Biochemist: The target is a bacterial DNA-deoxyinosine glycosylase: MVKSFQPIITDYSKILILGSMPGEVSLAKHEYYGNPRNKFWRIFYSLMNMEYQVEYEKRYANLLECGWALWDVILSCERQGSLDINIKNAISNDFKELYRRFPGLKIIAFNGTKAYDIYRRQVGLDLKDDLVYHVLPSTSPANTMTFEMKLEKWRVLTQYRFSE

The starting nanobody, numbered sequentially along its chain, is: QVQLQESGGGLVQPGGSLRLSCAASGFDFSFAVMSWVRQAPGKGLEVVSDISLRGSRTYYADSVRGRFTISRDNAKNTLYLQMNSLKPEDTAVYYCAKIFHGGFNPDFDYRGPGTQVTVSS

Structure prediction before any mutation:
Amino acid sequence: MVKSFQPIITDYSKILILGSMPGEVSLAKHEYYGNPRNKFWRIFYSLMNMEYQVEYEKRYANLLECGWALWDVILSCERQGSLDINIKNAISNDFKELYRRFPGLKIIAFNGTKAYDIYRRQVGLDLKDDLVYHVLPSTSPANTMTFEMKLEKWRVLTQYRFSE
Amino acid sequence: QVQLQESGGGLVQPGGSLRLSCAASGFDFSFAVMSWVRQAPGKGLEVVSDISLRGSRTYYADSVRGRFTISRDNAKNTLYLQMNSLKPEDTAVYYCAKIFHGGFNPDFDYRGPGTQVTVSS
């Protein structure tokens, strides 16, 4: 039995990033995208043109400042290793409750196709009417797409500017 | 280690104003999302307002939107809540809170002792 993290989110978050399940390195560190070979944090800082923060707490603070949020689709599952192909008996997180508590969310961006596939099947795309969905290439080291190709695909998220 | 101390509460008539302050120490204030949370008599905790690291993003509960203004001074490590057009239903203990990982969770690990605001004729 492997369990995912609590969300990193505030009441002003607009873009929710969803992975399928944290990898072994991330679980061990208790950090979203904690594997140094995972490209997520490099992509985030490149897209937002911000100074990279070495301290994890400062990284998710910067992410929240930008109106992003982090979670995963899966609450619990059976898995050996970190590969999404090894996920079995997945139980999804409660997105009905998430959207009730955070009605300001507008954009759901899936970090990889596995996250999207599980969400579509177990949660559904009709739970909240005003959501826009993006399926983006996984930032996991298991996805061998180059950093530059991943960055270009993820750049779609920069079109969403939310002013106060 | 984390220290939060609210001040500025008191008794005020309906329609009046108060300014709450929260002095913070023991953490990097400029890298913390901060919140005001209140508890009315016999009620649970309600998030009143959140503010981002630089103040560029704010949230207000519907019950206070347009009447309350959250702000911060990172040079002074101080959080503020300006409360205008106060109503009896704003009567509560007001807490300054540091939003930790999972700010959705109502179990705030770091909050001050609170300051009482009473709105009454």

Structural biologist: All the structures and outcomes here are computed predictions, not laboratory measurements.

Biochemist: What does serine in place of Arg54, in the binder's CDR2, do?

Structural biologist: Predicted binding is essentially unchanged. Arginine only grazes the target's Glu65, whereas serine hydrogen-bonds to it through backbone and side chain. Lost packing on the target's Tyr12 and Tyr60 may offset that gain.

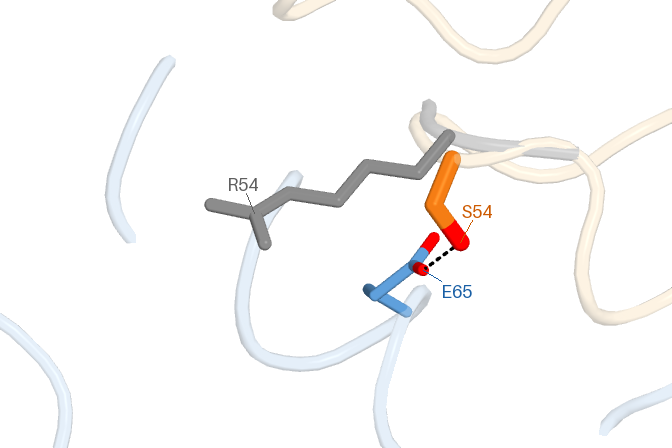
Serine (orange) in place of Arg54 (gray), beside the target's Glu65 (blue). In every panel, a dashed line is a polar contact in that particular model; the text follows the consensus of the predictions, so the two can differ.

Biochemist: And asparagine in place of Arg57, in the same loop?

Structural biologist: It ranks about level with the reference, still the starting design. Both residues rest against the target's Tyr12 and hydrogen-bond to its Glu65 backbone, so the positive charge seems dispensable.

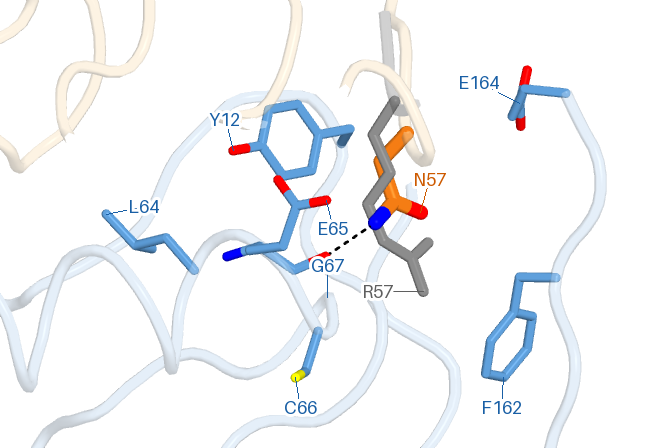
Asparagine in place of Arg57, with target residues including Tyr12 and Glu65.

Biochemist: What about asparagine in place of neighboring Ser56?

Structural biologist: Predicted affinity decreases. Serine hydrogen-bonds to the target's Glu65, while asparagine merely brushes Glu65 and Glu164. The larger side chain may fit less well.

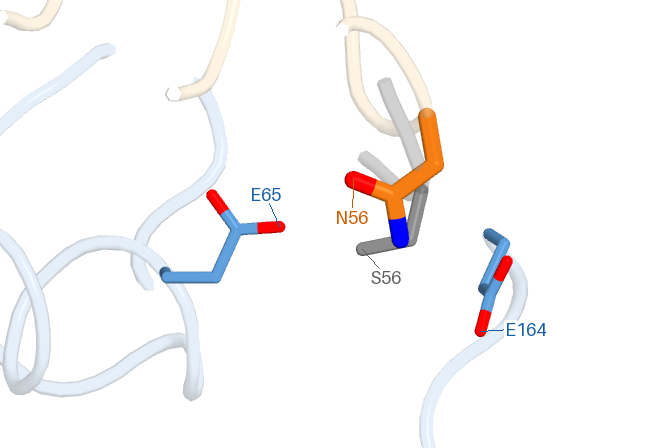
Asparagine in place of Ser56, near the target's Glu65 and Glu164.

Biochemist: In CDR1, how does phenylalanine in place of Val33 fare?

Structural biologist: Predicted binding is greatly improved, and this variant becomes the reference. Valine touches the target's Tyr12 and Leu64; the ring also reaches Ala61 and Glu65, probably covering that helix face more fully. The binder's His101 gains a backbone hydrogen bond with the target's Ile9, although binder Ser52 and Ser56 lose their hydrogen bonds to Glu65.

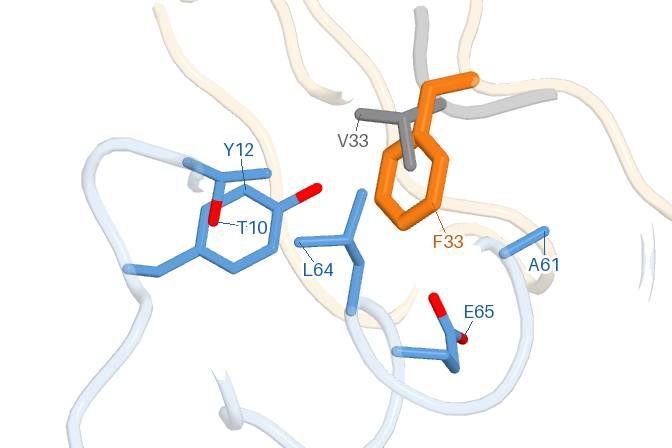
Phenylalanine in place of Val33, among the target's Tyr12, Ala61, Leu64 and Glu65.

Biochemist: And glutamine in place of Phe31, also in CDR1?

Structural biologist: That ranks far lower. Phenylalanine lies against the target's Gln53, Lys58 and Asn62. With glutamine, the binder cannot be placed reliably, so its new contacts are uncertain.

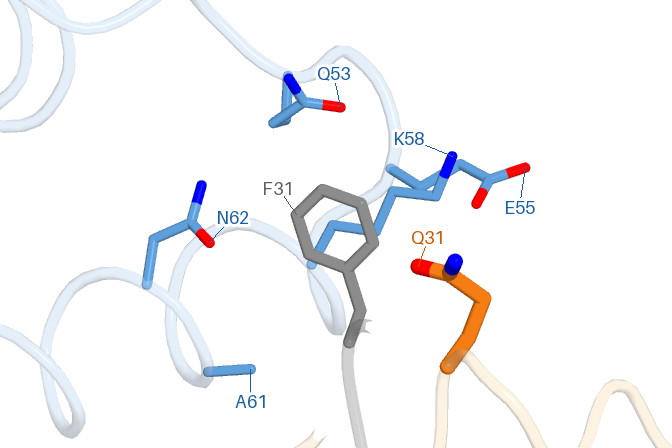
Glutamine in place of Phe31, with the target's Gln53, Lys58 and Asn62.

Biochemist: What about isoleucine in place of Phe31?

Structural biologist: Predicted binding is again sharply reduced, with no dependable pose. Since isoleucine is hydrophobic too, I infer that this patch favors a broad, flat ring, which can lie along the carbon portions of polar side chains.

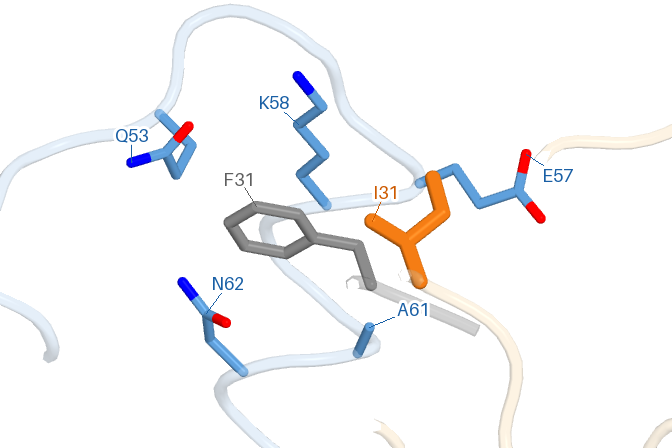
Isoleucine in place of Phe31, with the target's Gln53, Lys58 and Asn62.

Biochemist: How does isoleucine in place of Phe33 compare?

Structural biologist: Predicted affinity decreases steeply. Isoleucine keeps the target's Leu64 but misses Tyr12, Ala61 and Glu65, and the backbone bond to its Ile9 disappears. Like valine, it seems too short to span the site.

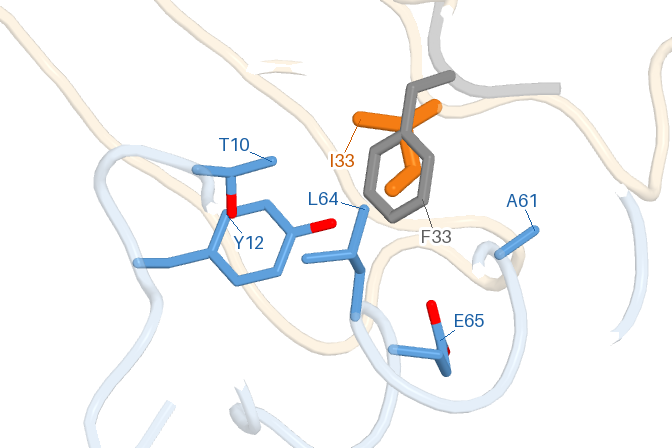
Isoleucine in place of Phe33, near the target's Tyr12, Ala61, Leu64 and Glu65.

Biochemist: In CDR3, what happens with tyrosine in place of Phe104?

Structural biologist: It is expected to hurt a great deal. Phenylalanine nestles among the target's Gln6, Pro7, Ile9, Arg101 and Phe102. Tyrosine keeps the backbone hydrogen bond to Arg101, but its packing shifts to Pro7, Trp71 and Leu98, and binder His101 loses its bond to Ile9. The hydroxyl may be hard to accommodate in this largely nonpolar pocket.

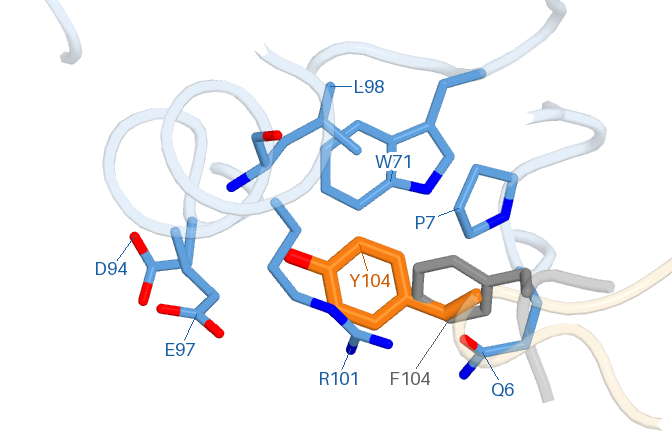
Tyrosine in place of Phe104, among the target's Pro7, Trp71, Leu98 and Arg101.

Biochemist: And arginine in place of Ser52, in CDR2?

Structural biologist: This variant ranks lower. Serine hardly reaches the target's Tyr12 and Glu65; arginine presses against both, forms a salt bridge with Glu65 and hydrogen-bonds to the Leu64 backbone. However, binder Leu53 and Arg54 lose their backbone bonds to Glu65, and Phe33 leaves the target's Ala61. The added bulk apparently disrupts more than it contributes.

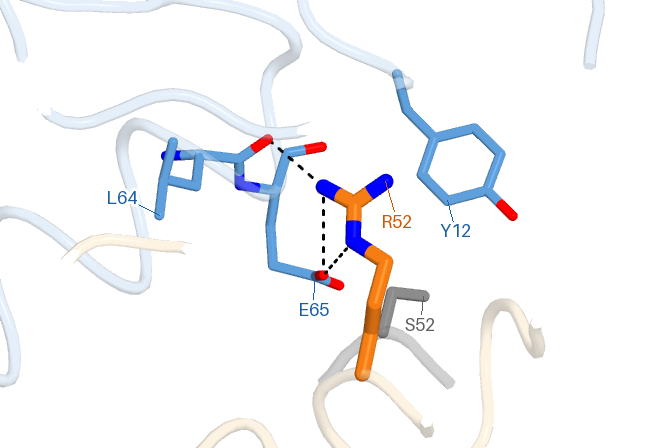
Arginine in place of Ser52, beside the target's Tyr12, Leu64 and Glu65.

Biochemist: What does arginine in place of Phe33 do?

Structural biologist: Predicted binding is greatly reduced. Arginine leans on the target's Thr10 and Tyr12, abandoning Ala61, Leu64 and Glu65, and hydrogen bonds to the Ile9 and Glu65 backbones vanish elsewhere. A charged group probably suits the alanine and leucine surface poorly.

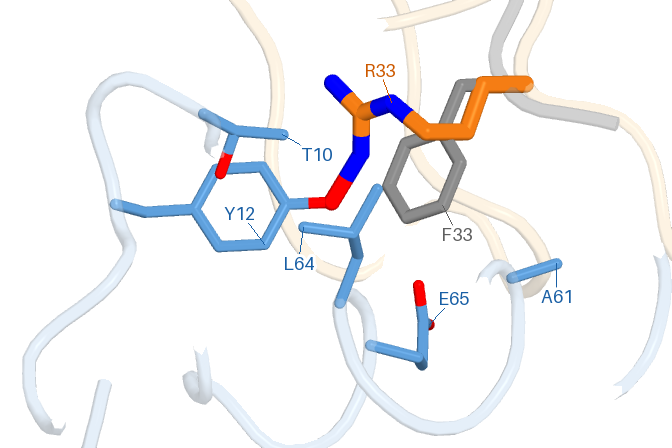
Arginine in place of Phe33, with the target's Thr10, Tyr12, Ala61 and Leu64.

Biochemist: How about leucine in place of His101, in CDR3?

Structural biologist: It ranks much lower. Histidine contacts the target's Ile8 and Tyr60 and pairs backbones with Ile9. Leucine trades these for Thr10 and Leu64, and the salt bridge from binder Lys98 to target Glu57 breaks, which may add to the cost.

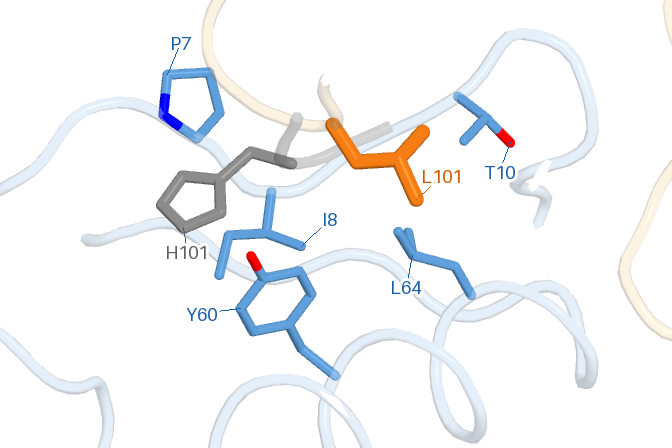
Leucine in place of His101, near the target's Ile8, Thr10, Tyr60 and Leu64.

Biochemist: And lysine in place of Ser56, in CDR2?

Structural biologist: That replacement is expected to hurt. Lysine touches the target's Glu164, as serine now does, without gaining a salt bridge, and binder Arg57 loses its bond to the target's Glu65 backbone. As with asparagine, size may be the problem.

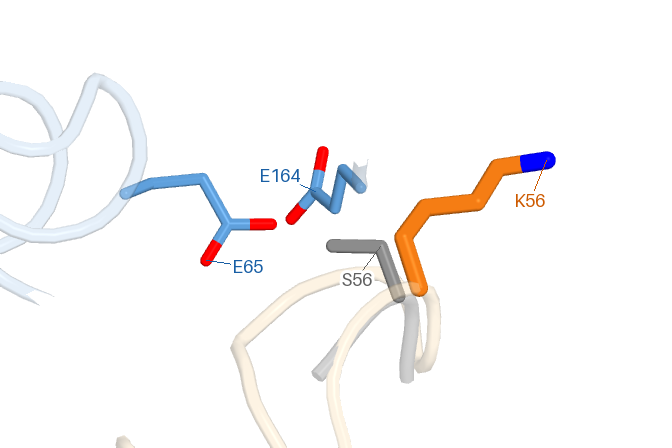
Lysine in place of Ser56, near the target's Glu65 and Glu164.

Biochemist: What about leucine in place of Phe104?

Structural biologist: Predicted affinity decreases sharply. Leucine meets the target's Pro7 and Leu98 and keeps the backbone bond to Arg101, but gives up packing against Gln6, Ile9, Arg101 and Phe102. It probably underfills the pocket.

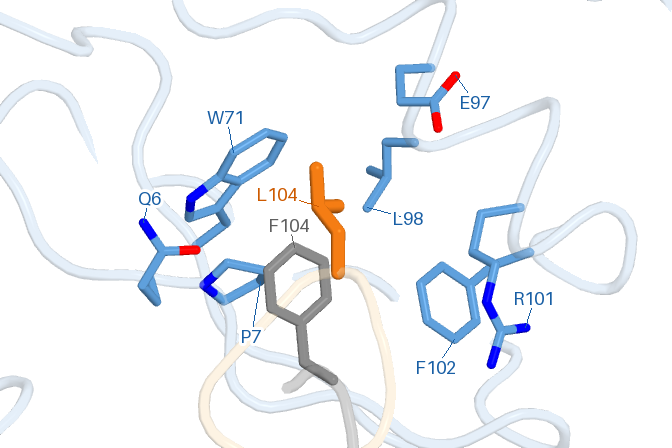
Leucine in place of Phe104, among the target's Pro7, Leu98, Arg101 and Phe102.

Biochemist: And aspartate in place of Phe104?

Structural biologist: This too ranks far lower. Aspartate loses all the pocket contacts and hydrogen-bonds to the target's His30 instead, while bonds to the target's Ile9 and Glu65 backbones disappear. Burying a charge is costly, which may explain the shift.

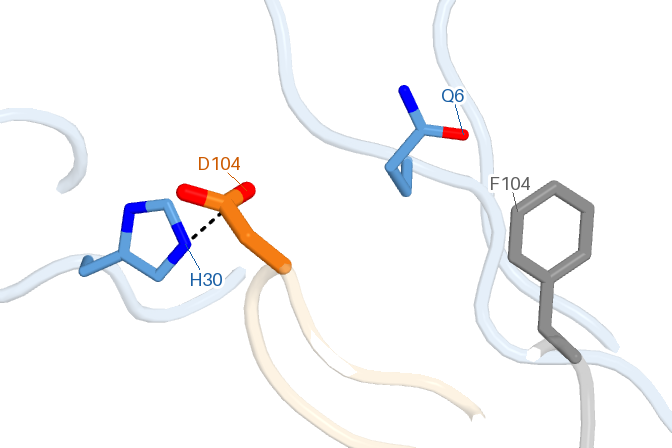
Aspartate in place of Phe104, with the old binder laid onto the new pose, near the target's Gln6 and His30.

Biochemist: What about tyrosine in place of His101?

Structural biologist: Predicted binding is improved, making this the reference, with Phe33 retained. Tyrosine exchanges the target's Ile8, Tyr60 and the Ile9 bond for Thr10 and Leu64. Leucine does likewise, so those contacts alone cannot explain the gain. The difference may lie in the aromatic ring, or in binder Lys98 keeping its salt bridge.

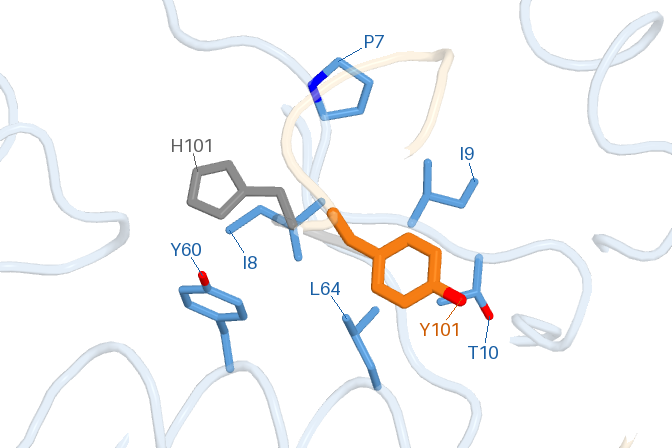
Tyrosine in place of His101, near the target's Ile8, Ile9, Thr10, Tyr60 and Leu64.

Biochemist: And threonine in place of Arg54, in CDR2?

Structural biologist: Predicted affinity holds about steady, so the reference stays. Threonine keeps the backbone bond to the target's Glu65 and swaps the salt bridge arginine now makes for a hydrogen bond and packing. With the serine result, this suggests that a small polar residue serves equally well.

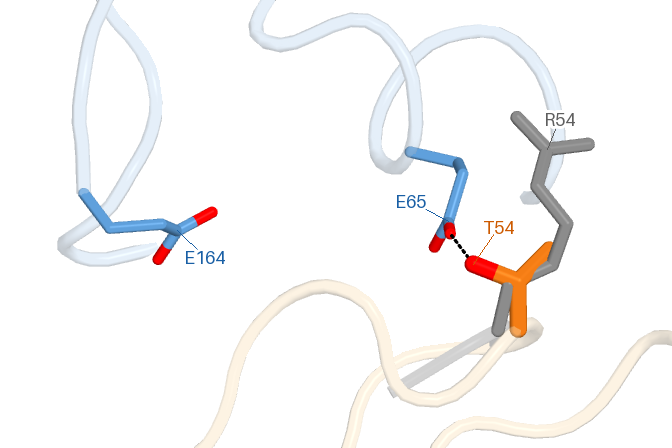
Threonine in place of Arg54, near the target's Glu65 and Glu164.

Biochemist: Which design ranks highest overall?

Structural biologist: The one with phenylalanine in place of Val33 and tyrosine in place of His101. It ranks far higher than the start, with a confidently predicted interface: QVQLQESGGGLVQPGGSLRLSCAASGFDFSFAFMSWVRQAPGKGLEVVSDISLRGSRTYYADSVRGRFTISRDNAKNTLYLQMNSLKPEDTAVYYCAKIFYGGFNPDFDYRGPGTQVTVSS

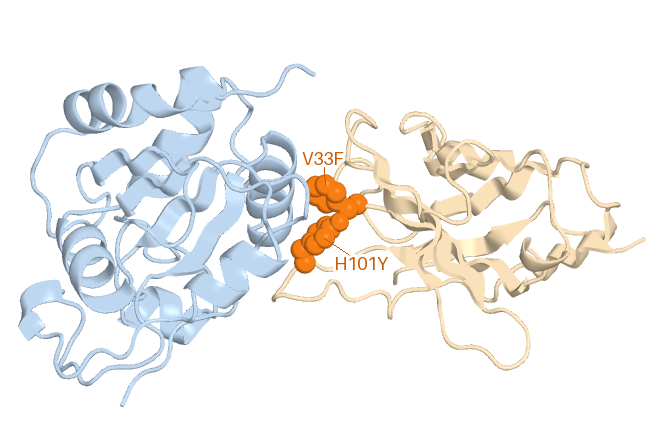
The final complex, with the target pale blue, the binder pale orange and the changed side chains as orange spheres.

Biochemist: So what does this target want from a binder?

Structural biologist: The predictions favor aromatic rings on the binder: Phe31 against the target's Gln53, Lys58 and Asn62; Phe33 across Ala61, Leu64 and Glu65; Tyr101 on Thr10 and Leu64; and Phe104 in the pocket around Pro7, Trp71, Leu98, Arg101 and Phe102. Around them, the favored design keeps salt bridges from binder Asp28 and Lys98 to target Lys58 and Glu57, respectively, and hydrogen bonds from CDR2 to Glu65.

Binder positions 54 and 57 tolerate the smaller polar residues tried. The predictions argue against enlarging Ser52 or Ser56, exchanging the rings for aliphatic, amide or charged side chains, or adding even a hydroxyl to Phe104.